Designing a minibinder against a nuclear transport factor 2 family protein

How does a small protein grip a sheet where greasy side chains lie among charged and polar ones? It has to cover leucine, valine and tyrosine while leaving nearby arginine and glutamine with either water or a hydrogen-bond partner. That is the problem posed by our target, a nuclear transport factor 2 family protein from Alphaproteobacteria.

The target sequence: MAITVEEVLALGERWCDTLREGGEIAEREAFFLYHPARIYVQESGASMTLEDHHAYHEQFAFQRLELGDFVIAQLSSEPERARAIGSLYWEAHFPEEDGRPPLRATVGEDWIVERMPDGELKFVLWLNTSHHFLPDSAVDRLKLD

The starting 71-residue minibinder: MEEAYKKFVELAEELKEEAEEKKESGEIKDFEIFLFDTTTLNGDSYYNIFVILKDPDGNYHEKLYSIKIPR

In silico complex, binder last:
Amino acid sequence: MAITVEEVLALGERWCDTLREGGEIAEREAFFLYHPARIYVQESGASMTLEDHHAYHEQFAFQRLELGDFVIAQLSSEPERARAIGSLYWEAHFPEEDGRPPLRATVGEDWIVERMPDGELKFVLWLNTSHHFLPDSAVDRLKLD
Amino acid sequence: MEEAYKKFVELAEELKEEAEEKKESGEIKDFEIFLFDTTTLNGDSYYNIFVILKDPDGNYHEKLYSIKIPR
């Protein structure tokens, strides 16, 4: 059975819930095929572990994440793999006492996902292709190495 | 052919050969290599090589290699 865009969006939405709710790093690791999981950044060439990613996001009081449209291409059928290309809208809000406006960006996403024997999907690759900050966003603080 | 494409092909071949040697020697049990290109929202494009090595203990080691394609 081919991987559908609806399945990929459901996986991505569950991932976003862990960021919105402040889930444990181990819970986030479970979304990935390999460990420790890494998120790759195209333009800088950097990558970060989920621990690094968590540490960066601790400066925010809360975040909003909205998955955009994704297009999908099947890569293989055994194992079932697909590439999904789309975007994610991201807001990150500093604590009230900080006084800065939120960061607001559209993030380009390029994922490879694989279907596990139990039927669930996991990320094989998570690649941030770009960050496009809105005019009313705070100063860019995404210096990830 | 463009210089970036030649670099991409050469690097992909080198990484595949290195992985095959490691598998033959027993340093790794298996590997996978994904070759793909990306275009960012600002119009920059890249060739990418994503390498996953599986060691004898079943742990994975992965790295993404990227070559920017000149405009």

Every structure and every effect on binding here is a computer's prediction, not a measurement. The binder meets the target with three strands and a loop. Each variant is built on, and compared with, the best design so far, which we call the template.

1. Would p.Thr40Asp help or hurt the interaction with the target? It is predicted to hurt. On the binder's first strand, Thr40 rests against target Thr129. Aspartate reaches target Ser130 as well, but binder Glu62 loses its hydrogen bond to target Tyr40. A charge beside these neutral residues may cost more than the added contact returns.

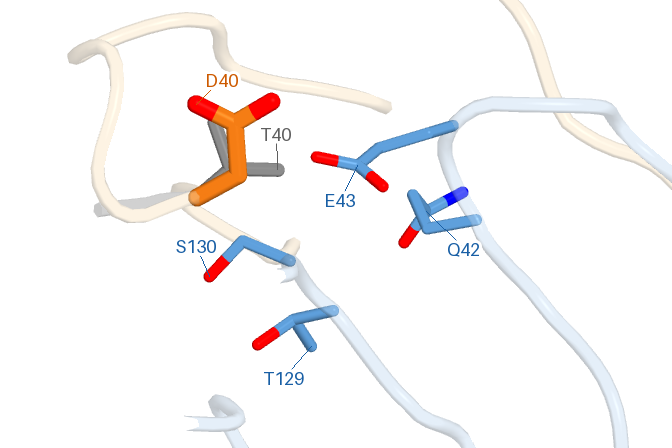
The p.Thr40Asp mutation, with the old side chain gray, the new one orange, and target Gln42, Glu43, Thr129 and Ser130 blue. Throughout, dashed lines are the polar contacts of just the one model drawn; the text counts only contacts that most of the models share.

2. Might the p.Phe36Lys/p.Asp37Asn/p.Thr40Asn/p.Asn48His variant be expected to bind more poorly? Yes, far poorer binding is expected. In the template, binder Phe36 covers target Arg83, Leu125 and Leu127, and binder Asn48 hydrogen-bonds to target Gln42. The variant cannot be placed reliably, so its contacts are unknown. Lysine beside arginine and leucines looks unfavorable, but any of the mutations could contribute.

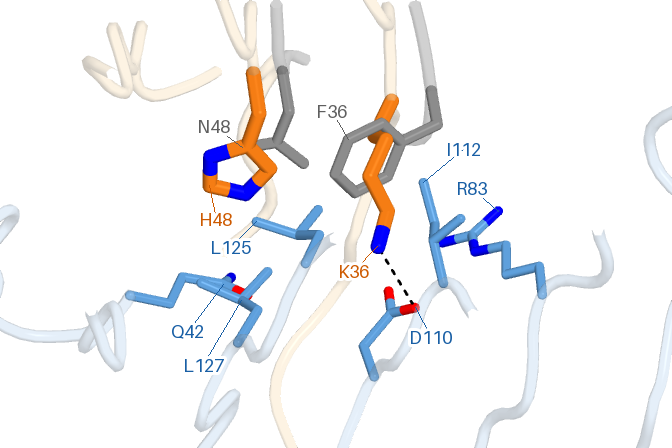
Mutations p.Phe36Lys/p.Asn48His with target Gln42, Arg83, Leu125 and Leu127.

3. Could p.Glu62Asp give the binder a tighter hold? Yes, a tighter hold is predicted, and this becomes the template. On the third strand, glutamate leans on target Tyr34 and Tyr40 and hydrogen-bonds to the latter. Aspartate gives up that packing but bonds to target Tyr40 through both side chain and backbone. The shorter acid may let the strand sit more snugly.

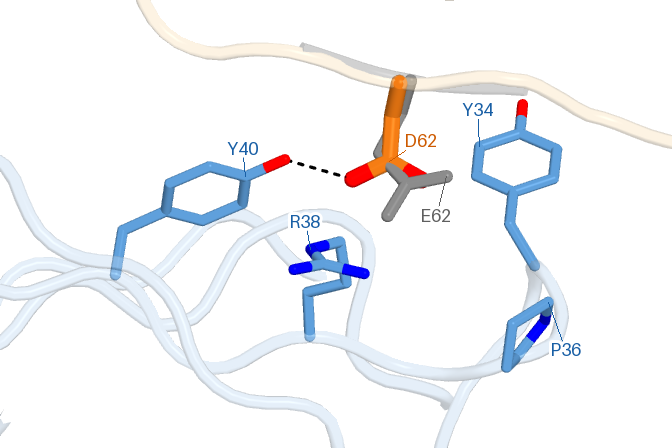
Mutation p.Glu62Asp with target Tyr34, Pro36, Arg38 and Tyr40.

4. Would p.Tyr60His/p.Leu64Tyr help or hurt? It should hurt badly. Both third-strand positions keep their partners: target Tyr34 for binder position 60, and target Tyr40 and Leu127 for position 64. The new tyrosine also hydrogen-bonds to target Gln42, but binder Asp62 loses its backbone bond to target Tyr40. Perhaps the pair unsettles the strand.

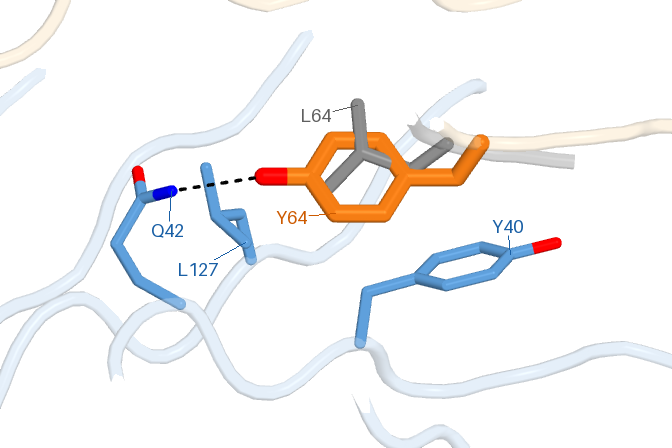
Mutation p.Leu64Tyr with target Tyr40, Gln42 and Leu127.

5. Might p.Phe50Ile/p.Tyr60His bind more poorly? Yes, much more poorly, by prediction. On the second strand, Phe50 spans target Tyr40, Val124 and Leu125, whereas the smaller isoleucine misses Val124. Binder His60 gains hydrogen bonds to the backbone of target His35. Among other shifts, binder Leu64 leaves target Leu127 and binder Asp62 again loses its backbone bond. Neither mutation can be blamed alone.

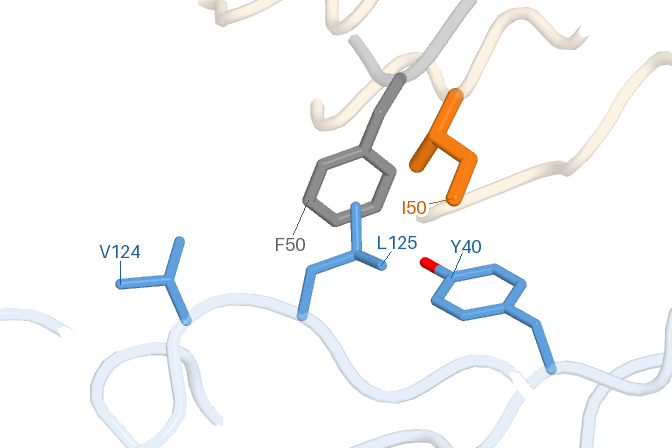
Mutation p.Phe50Ile with target Tyr40, Val124 and Leu125.

6. Could p.Thr40Asp tighten the hold now that the template carries Asp62? No, the computed hold is looser. Aspartate again touches target Ser130 as well as Thr129, and this time Asn42 in the binder's loop loses its hydrogen bond to target Glu43. An extra contact need not be a net gain.

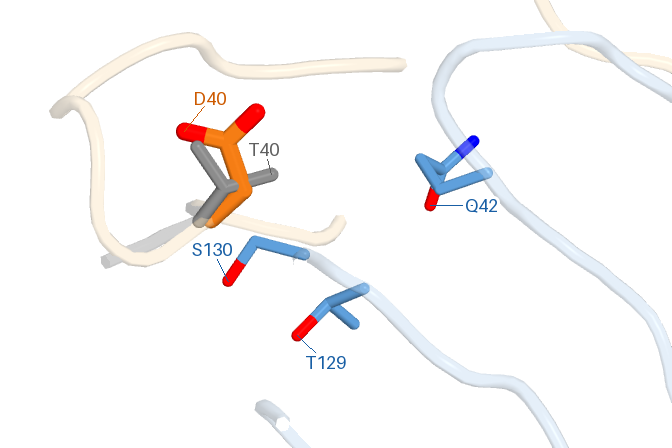
Mutation p.Thr40Asp with target Gln42, Thr129 and Ser130.

7. Would p.Phe50Met/p.Leu64Met help or hurt? It is expected to hurt greatly. Binder Met64 keeps leucine's partners, but Met50 retains only target Leu125, letting go of target Tyr40 and Val124. Methionine is greasy but flexible, which suggests that shape matters here along with hydrophobicity.

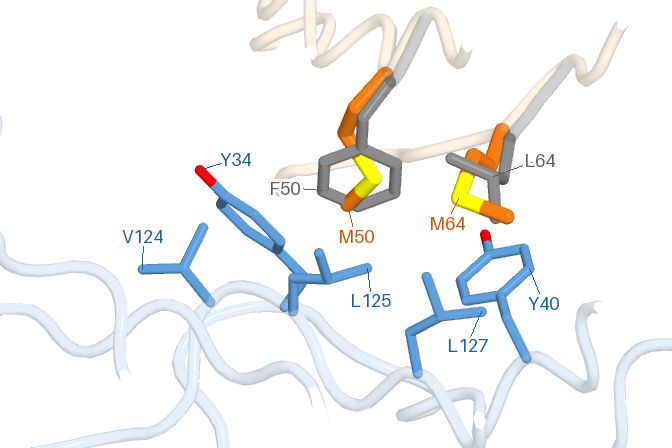
Mutations p.Phe50Met/p.Leu64Met with target Tyr40, Val124, Leu125 and Leu127.

8. Might p.Leu64Tyr alone weaken binding? Yes, far weaker binding is predicted. The tyrosine stays against target Tyr40 but trades contact with target Leu127 for a hydrogen bond to target Gln42, while binder Ser66 loses its own bond to that glutamine. The neighboring hydroxyls may get in each other's way.

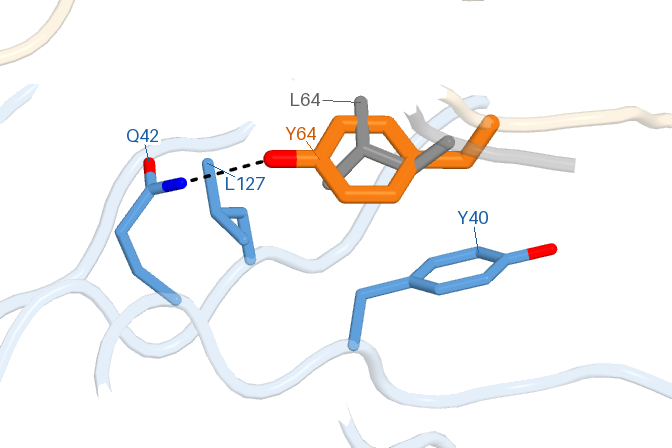
Mutation p.Leu64Tyr beside target Tyr40, Gln42 and Leu127.

9. Could p.Phe36Glu/p.Asp37Ala give a tighter hold? No, the modelled hold is looser. Binder Glu36 forms a salt bridge with target Arg83, but abandons target Leu125 and Leu127 and sits near the like charge of target Asp110. Binder Ala37 preserves the backbone bond to that arginine. Lost packing and repulsion plausibly outweigh the salt bridge.

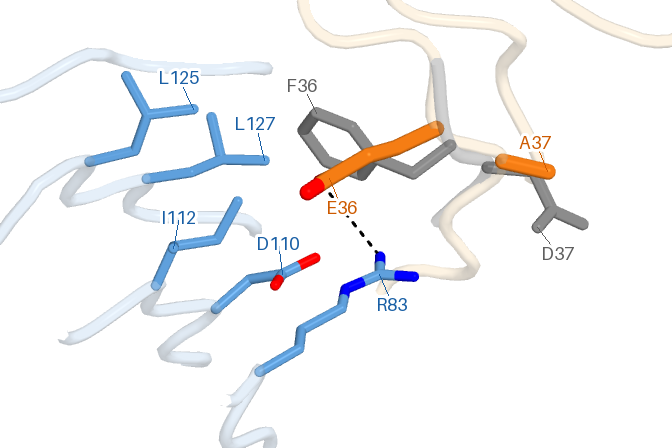
Mutations p.Phe36Glu/p.Asp37Ala with target Arg83, Asp110, Leu125 and Leu127.

10. Would p.Phe36Ile/p.Ile52Val help or hurt? Neither, really, in the prediction, so the template stays. Binder Ile36 keeps only target Arg83, while Val52 touches target Tyr34 as isoleucine does. Binder Thr38 switches its hydrogen bonding from target Gln42 to target Arg83 and Asp110, which may make up for the lost contact with the leucines.

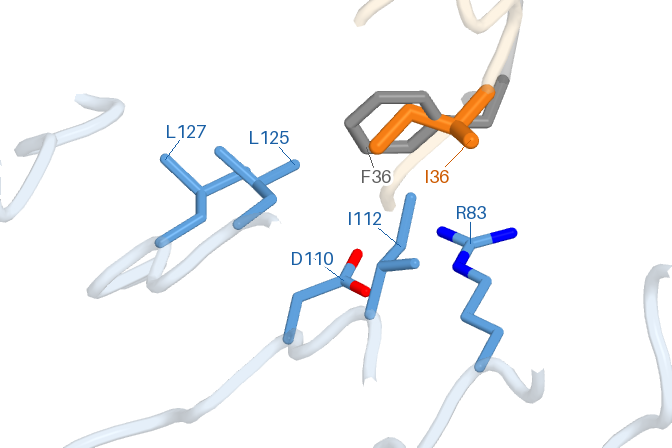
Mutation p.Phe36Ile with target Arg83, Asp110, Leu125 and Leu127.

11. Might p.Glu32Gln/p.Phe50His/p.Ile52Arg/p.Asp62Ala bind more poorly? Yes, a large loss is expected. Binder Gln32 forfeits the salt bridge to target Arg81, and binder Arg52 approaches that same positive charge, although it pairs with target Glu114. Binder His50 bonds to the backbone of target Val124 but leaves target Tyr40, which also loses its bond to the side chain at binder position 62. The damage could be shared among these changes.

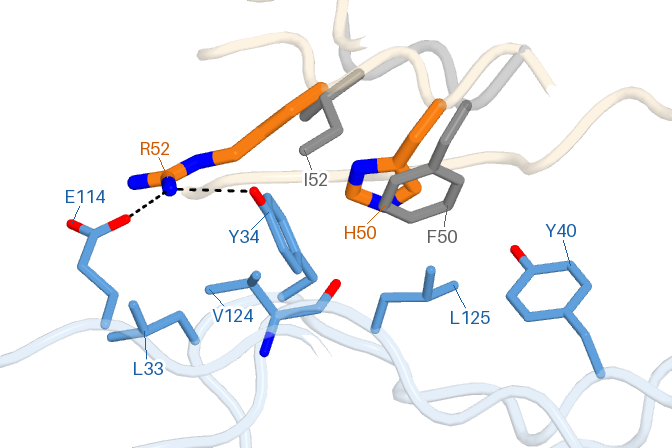
Mutations p.Phe50His/p.Ile52Arg with target Tyr34, Tyr40, Glu114 and Val124.

12. Could p.Ile52Val/p.Tyr60His tighten the hold? Yes, the predicted hold is tighter, and both mutations enter the template. Both positions still touch target Tyr34. Binder His60 adds backbone and side-chain hydrogen bonds to the backbone of target His35, and the backbone of binder Lys63 bonds to target Tyr40. This may secure the third strand, though histidine also appears in variants 4 and 5, so its company seems to matter.

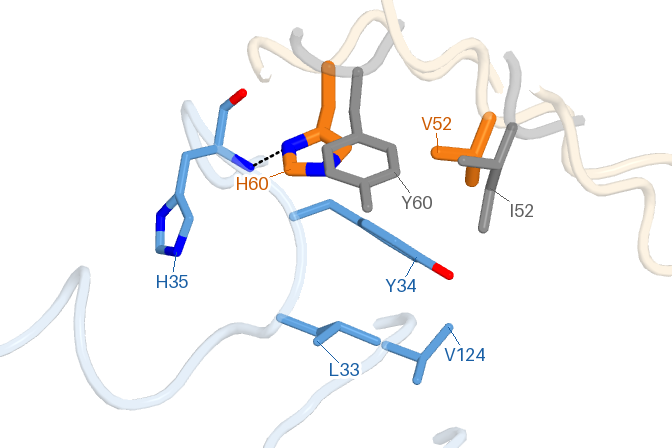
Mutations p.Ile52Val/p.Tyr60His with target Leu33, Tyr34, His35 and Val124.

13. Would p.Asn42Asp/p.Phe50Glu help or hurt? It is computed to hurt severely, and no dependable arrangement of the complex emerges. In the template, binder Asn42 bonds to target Glu43, and binder Phe50 covers target Tyr40, Val124 and Leu125. One new acid would face another acid and the other a greasy patch, so both are plausible culprits.

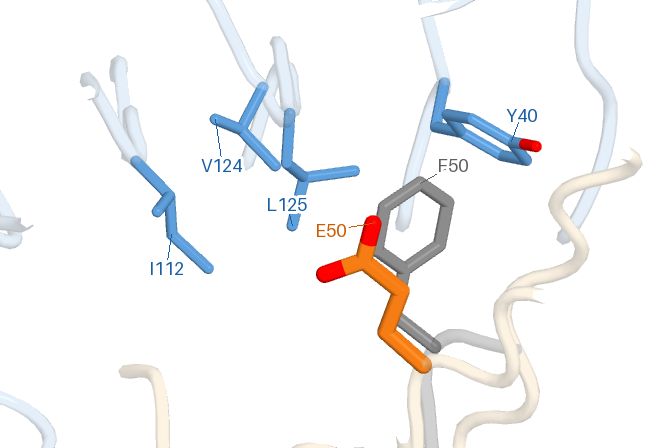
Mutation p.Phe50Glu with target Tyr40, Ile112, Val124 and Leu125.

14. Might p.His60Tyr/p.Asp62Arg bind more poorly? No; predicted binding is similar, and the template stands. The binder gives up hydrogen bonds to target His35 and Tyr40, but its Arg62 lies against target Tyr34 and bonds to the backbone of target Pro36. Binder Leu41 also picks up target Thr106 and Gly108. Gains and losses apparently balance.

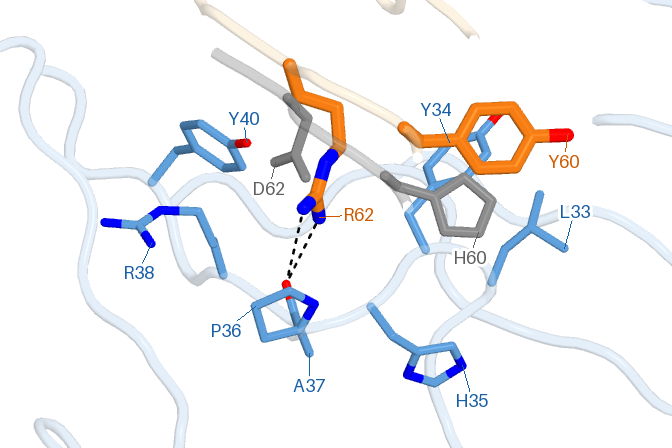
Mutations p.His60Tyr/p.Asp62Arg with target Tyr34, His35, Pro36 and Tyr40.

15. Could p.Thr40Asp/p.Phe50Ile/p.Leu64Tyr/p.Ser66Val give a tighter hold? Yes, a tighter hold is expected, and all four join the template. As before, binder Asp40 adds target Ser130 and binder Ile50 misses target Val124. Binder Tyr64, however, now spreads over target Tyr40, Gln42, Gly45 and Ala46, away from Leu127, and binder Val66 presses against the glutamine that serine hydrogen-bonds. Three of these mutations have appeared in losing variants. Removing the serine hydroxyl may let the tyrosine settle differently, but no variant isolates this, and the template has changed too.

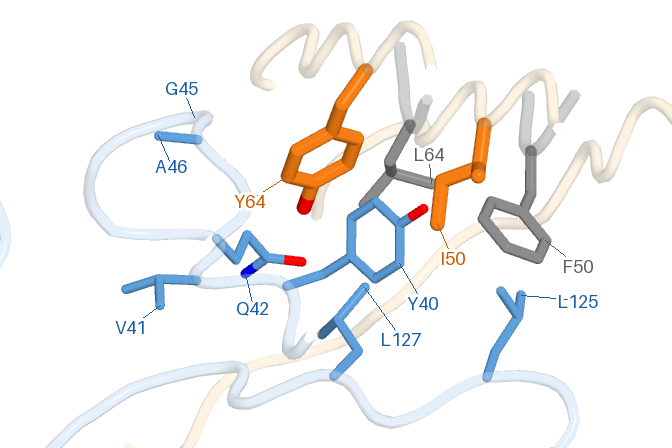
Mutations p.Phe50Ile/p.Leu64Tyr with target Tyr40, Gln42, Gly45, Ala46 and Leu125.

16. Would p.Lys16Leu help or hurt? Neither, by prediction, and it is not kept. The position lies in the binder's helix, where neither lysine nor leucine makes lasting contact with the target. Binder Asn42 gains a contact with target His132, to no evident effect.

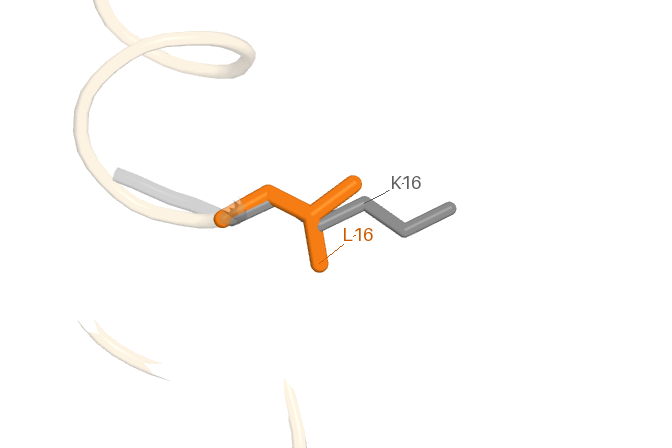
Mutation p.Lys16Leu, with no target residue near enough to draw.

17. Might p.Lys16Leu/p.Asn59Lys bind more poorly? No; similar binding is expected, and the template is unchanged. Binder Leu16 remains out of contact. On the third strand, Asn59 rests on target Pro36, whereas lysine only grazes target His35 and Pro36, so that contact probably contributes little.

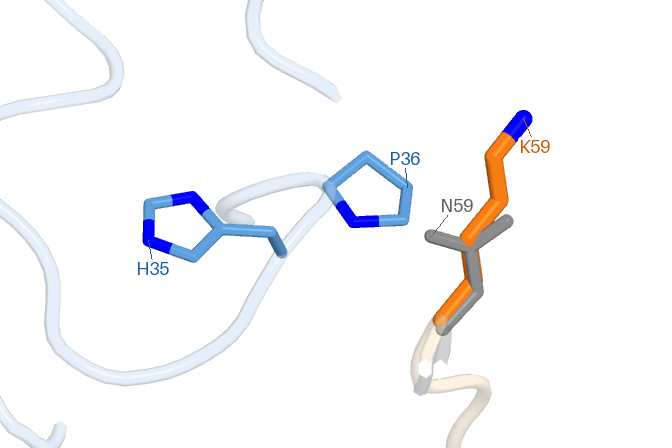
Mutation p.Asn59Lys with target His35 and Pro36.

18. Could p.Asp37Leu/p.Asn59Lys tighten the hold? No, the modelled hold stays similar, and neither is kept. Binder Lys59 again only brushes the target. Binder Leu37 hydrogen-bonds to target Arg83 just as aspartate does, through the backbone, which probably explains why so different a side chain is tolerated.

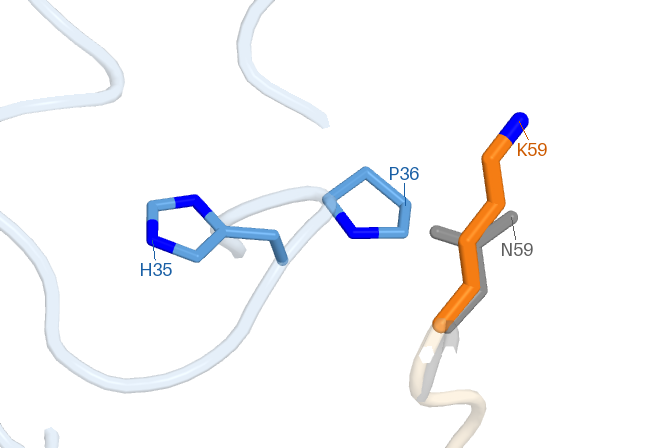
Mutation p.Asn59Lys beside target His35 and Pro36.

19. Would p.Glu32Leu/p.Phe36Pro/p.Asp40His/p.His60Leu help or hurt? It is predicted to hurt greatly, and the binder shifts on the target. Its Leu32 cannot form the salt bridge to target Arg81, its Pro36 retains only target Leu127, its His40 finds no stable partner, and its Leu60 loses the hydrogen bonds to target His35 and Arg38. Proline may also distort the first strand, since binder Asp37 loses its backbone bond, but the causes cannot be separated.

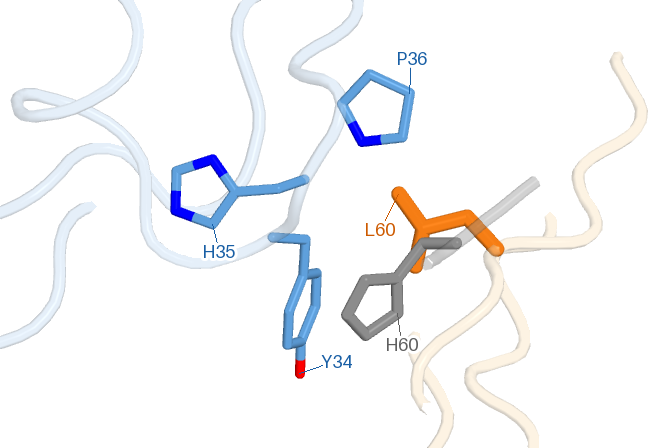
Mutation p.His60Leu with target Tyr34, His35 and Pro36.

The best design overall is variant 15, which carries p.Thr40Asp/p.Phe50Ile/p.Ile52Val/p.Tyr60His/p.Glu62Asp/p.Leu64Tyr/p.Ser66Val. Its interface is modelled with confidence, and it is predicted to bind far better than the starting design.

Its sequence: MEEAYKKFVELAEELKEEAEEKKESGEIKDFEIFLFDTTDLNGDSYYNIIVVLKDPDGNHHDKYYVIKIPR

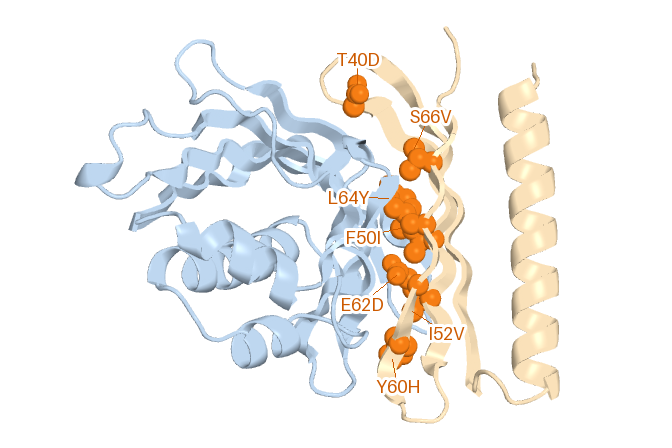
The whole final complex, with the target pale blue, the binder pale orange, and side chains that differ from the start as orange spheres.

So what does this target want from a binder? The predictions favor a hydrophobic center, with binder Phe34, Phe36 and Ile50 covering the patch around target Leu125, and binder Val52 against target Tyr34. In the right company, either phenylalanine or isoleucine serves at binder positions 36 and 50. Around this center, binder Glu32 pairs with target Arg81, binder Leu41 lies along target Thr106 to Gly108, and binder Thr38 and Asn48 hydrogen-bond to target Gln42.

On the binder's third strand, the predictions favor histidine at 60, introduced with Val52, to engage the backbone of target His35. They favor a short acid at 62, which in the best design bonds to target Tyr40 and Ser47 and pairs with target Arg38. Binder Tyr64 and Asp40 are favored only in the combination that includes Ile50 and Val66, while binder positions 16, 37 and 59 tolerate change without gain.

The predictions disfavor variants that put charge at binder position 36 or 50, proline in the first strand, or methionines at both 50 and 64. They also caution against judging a mutation by a new hydrogen bond or salt bridge alone, since its value appears to depend on what it displaces and on its neighbors.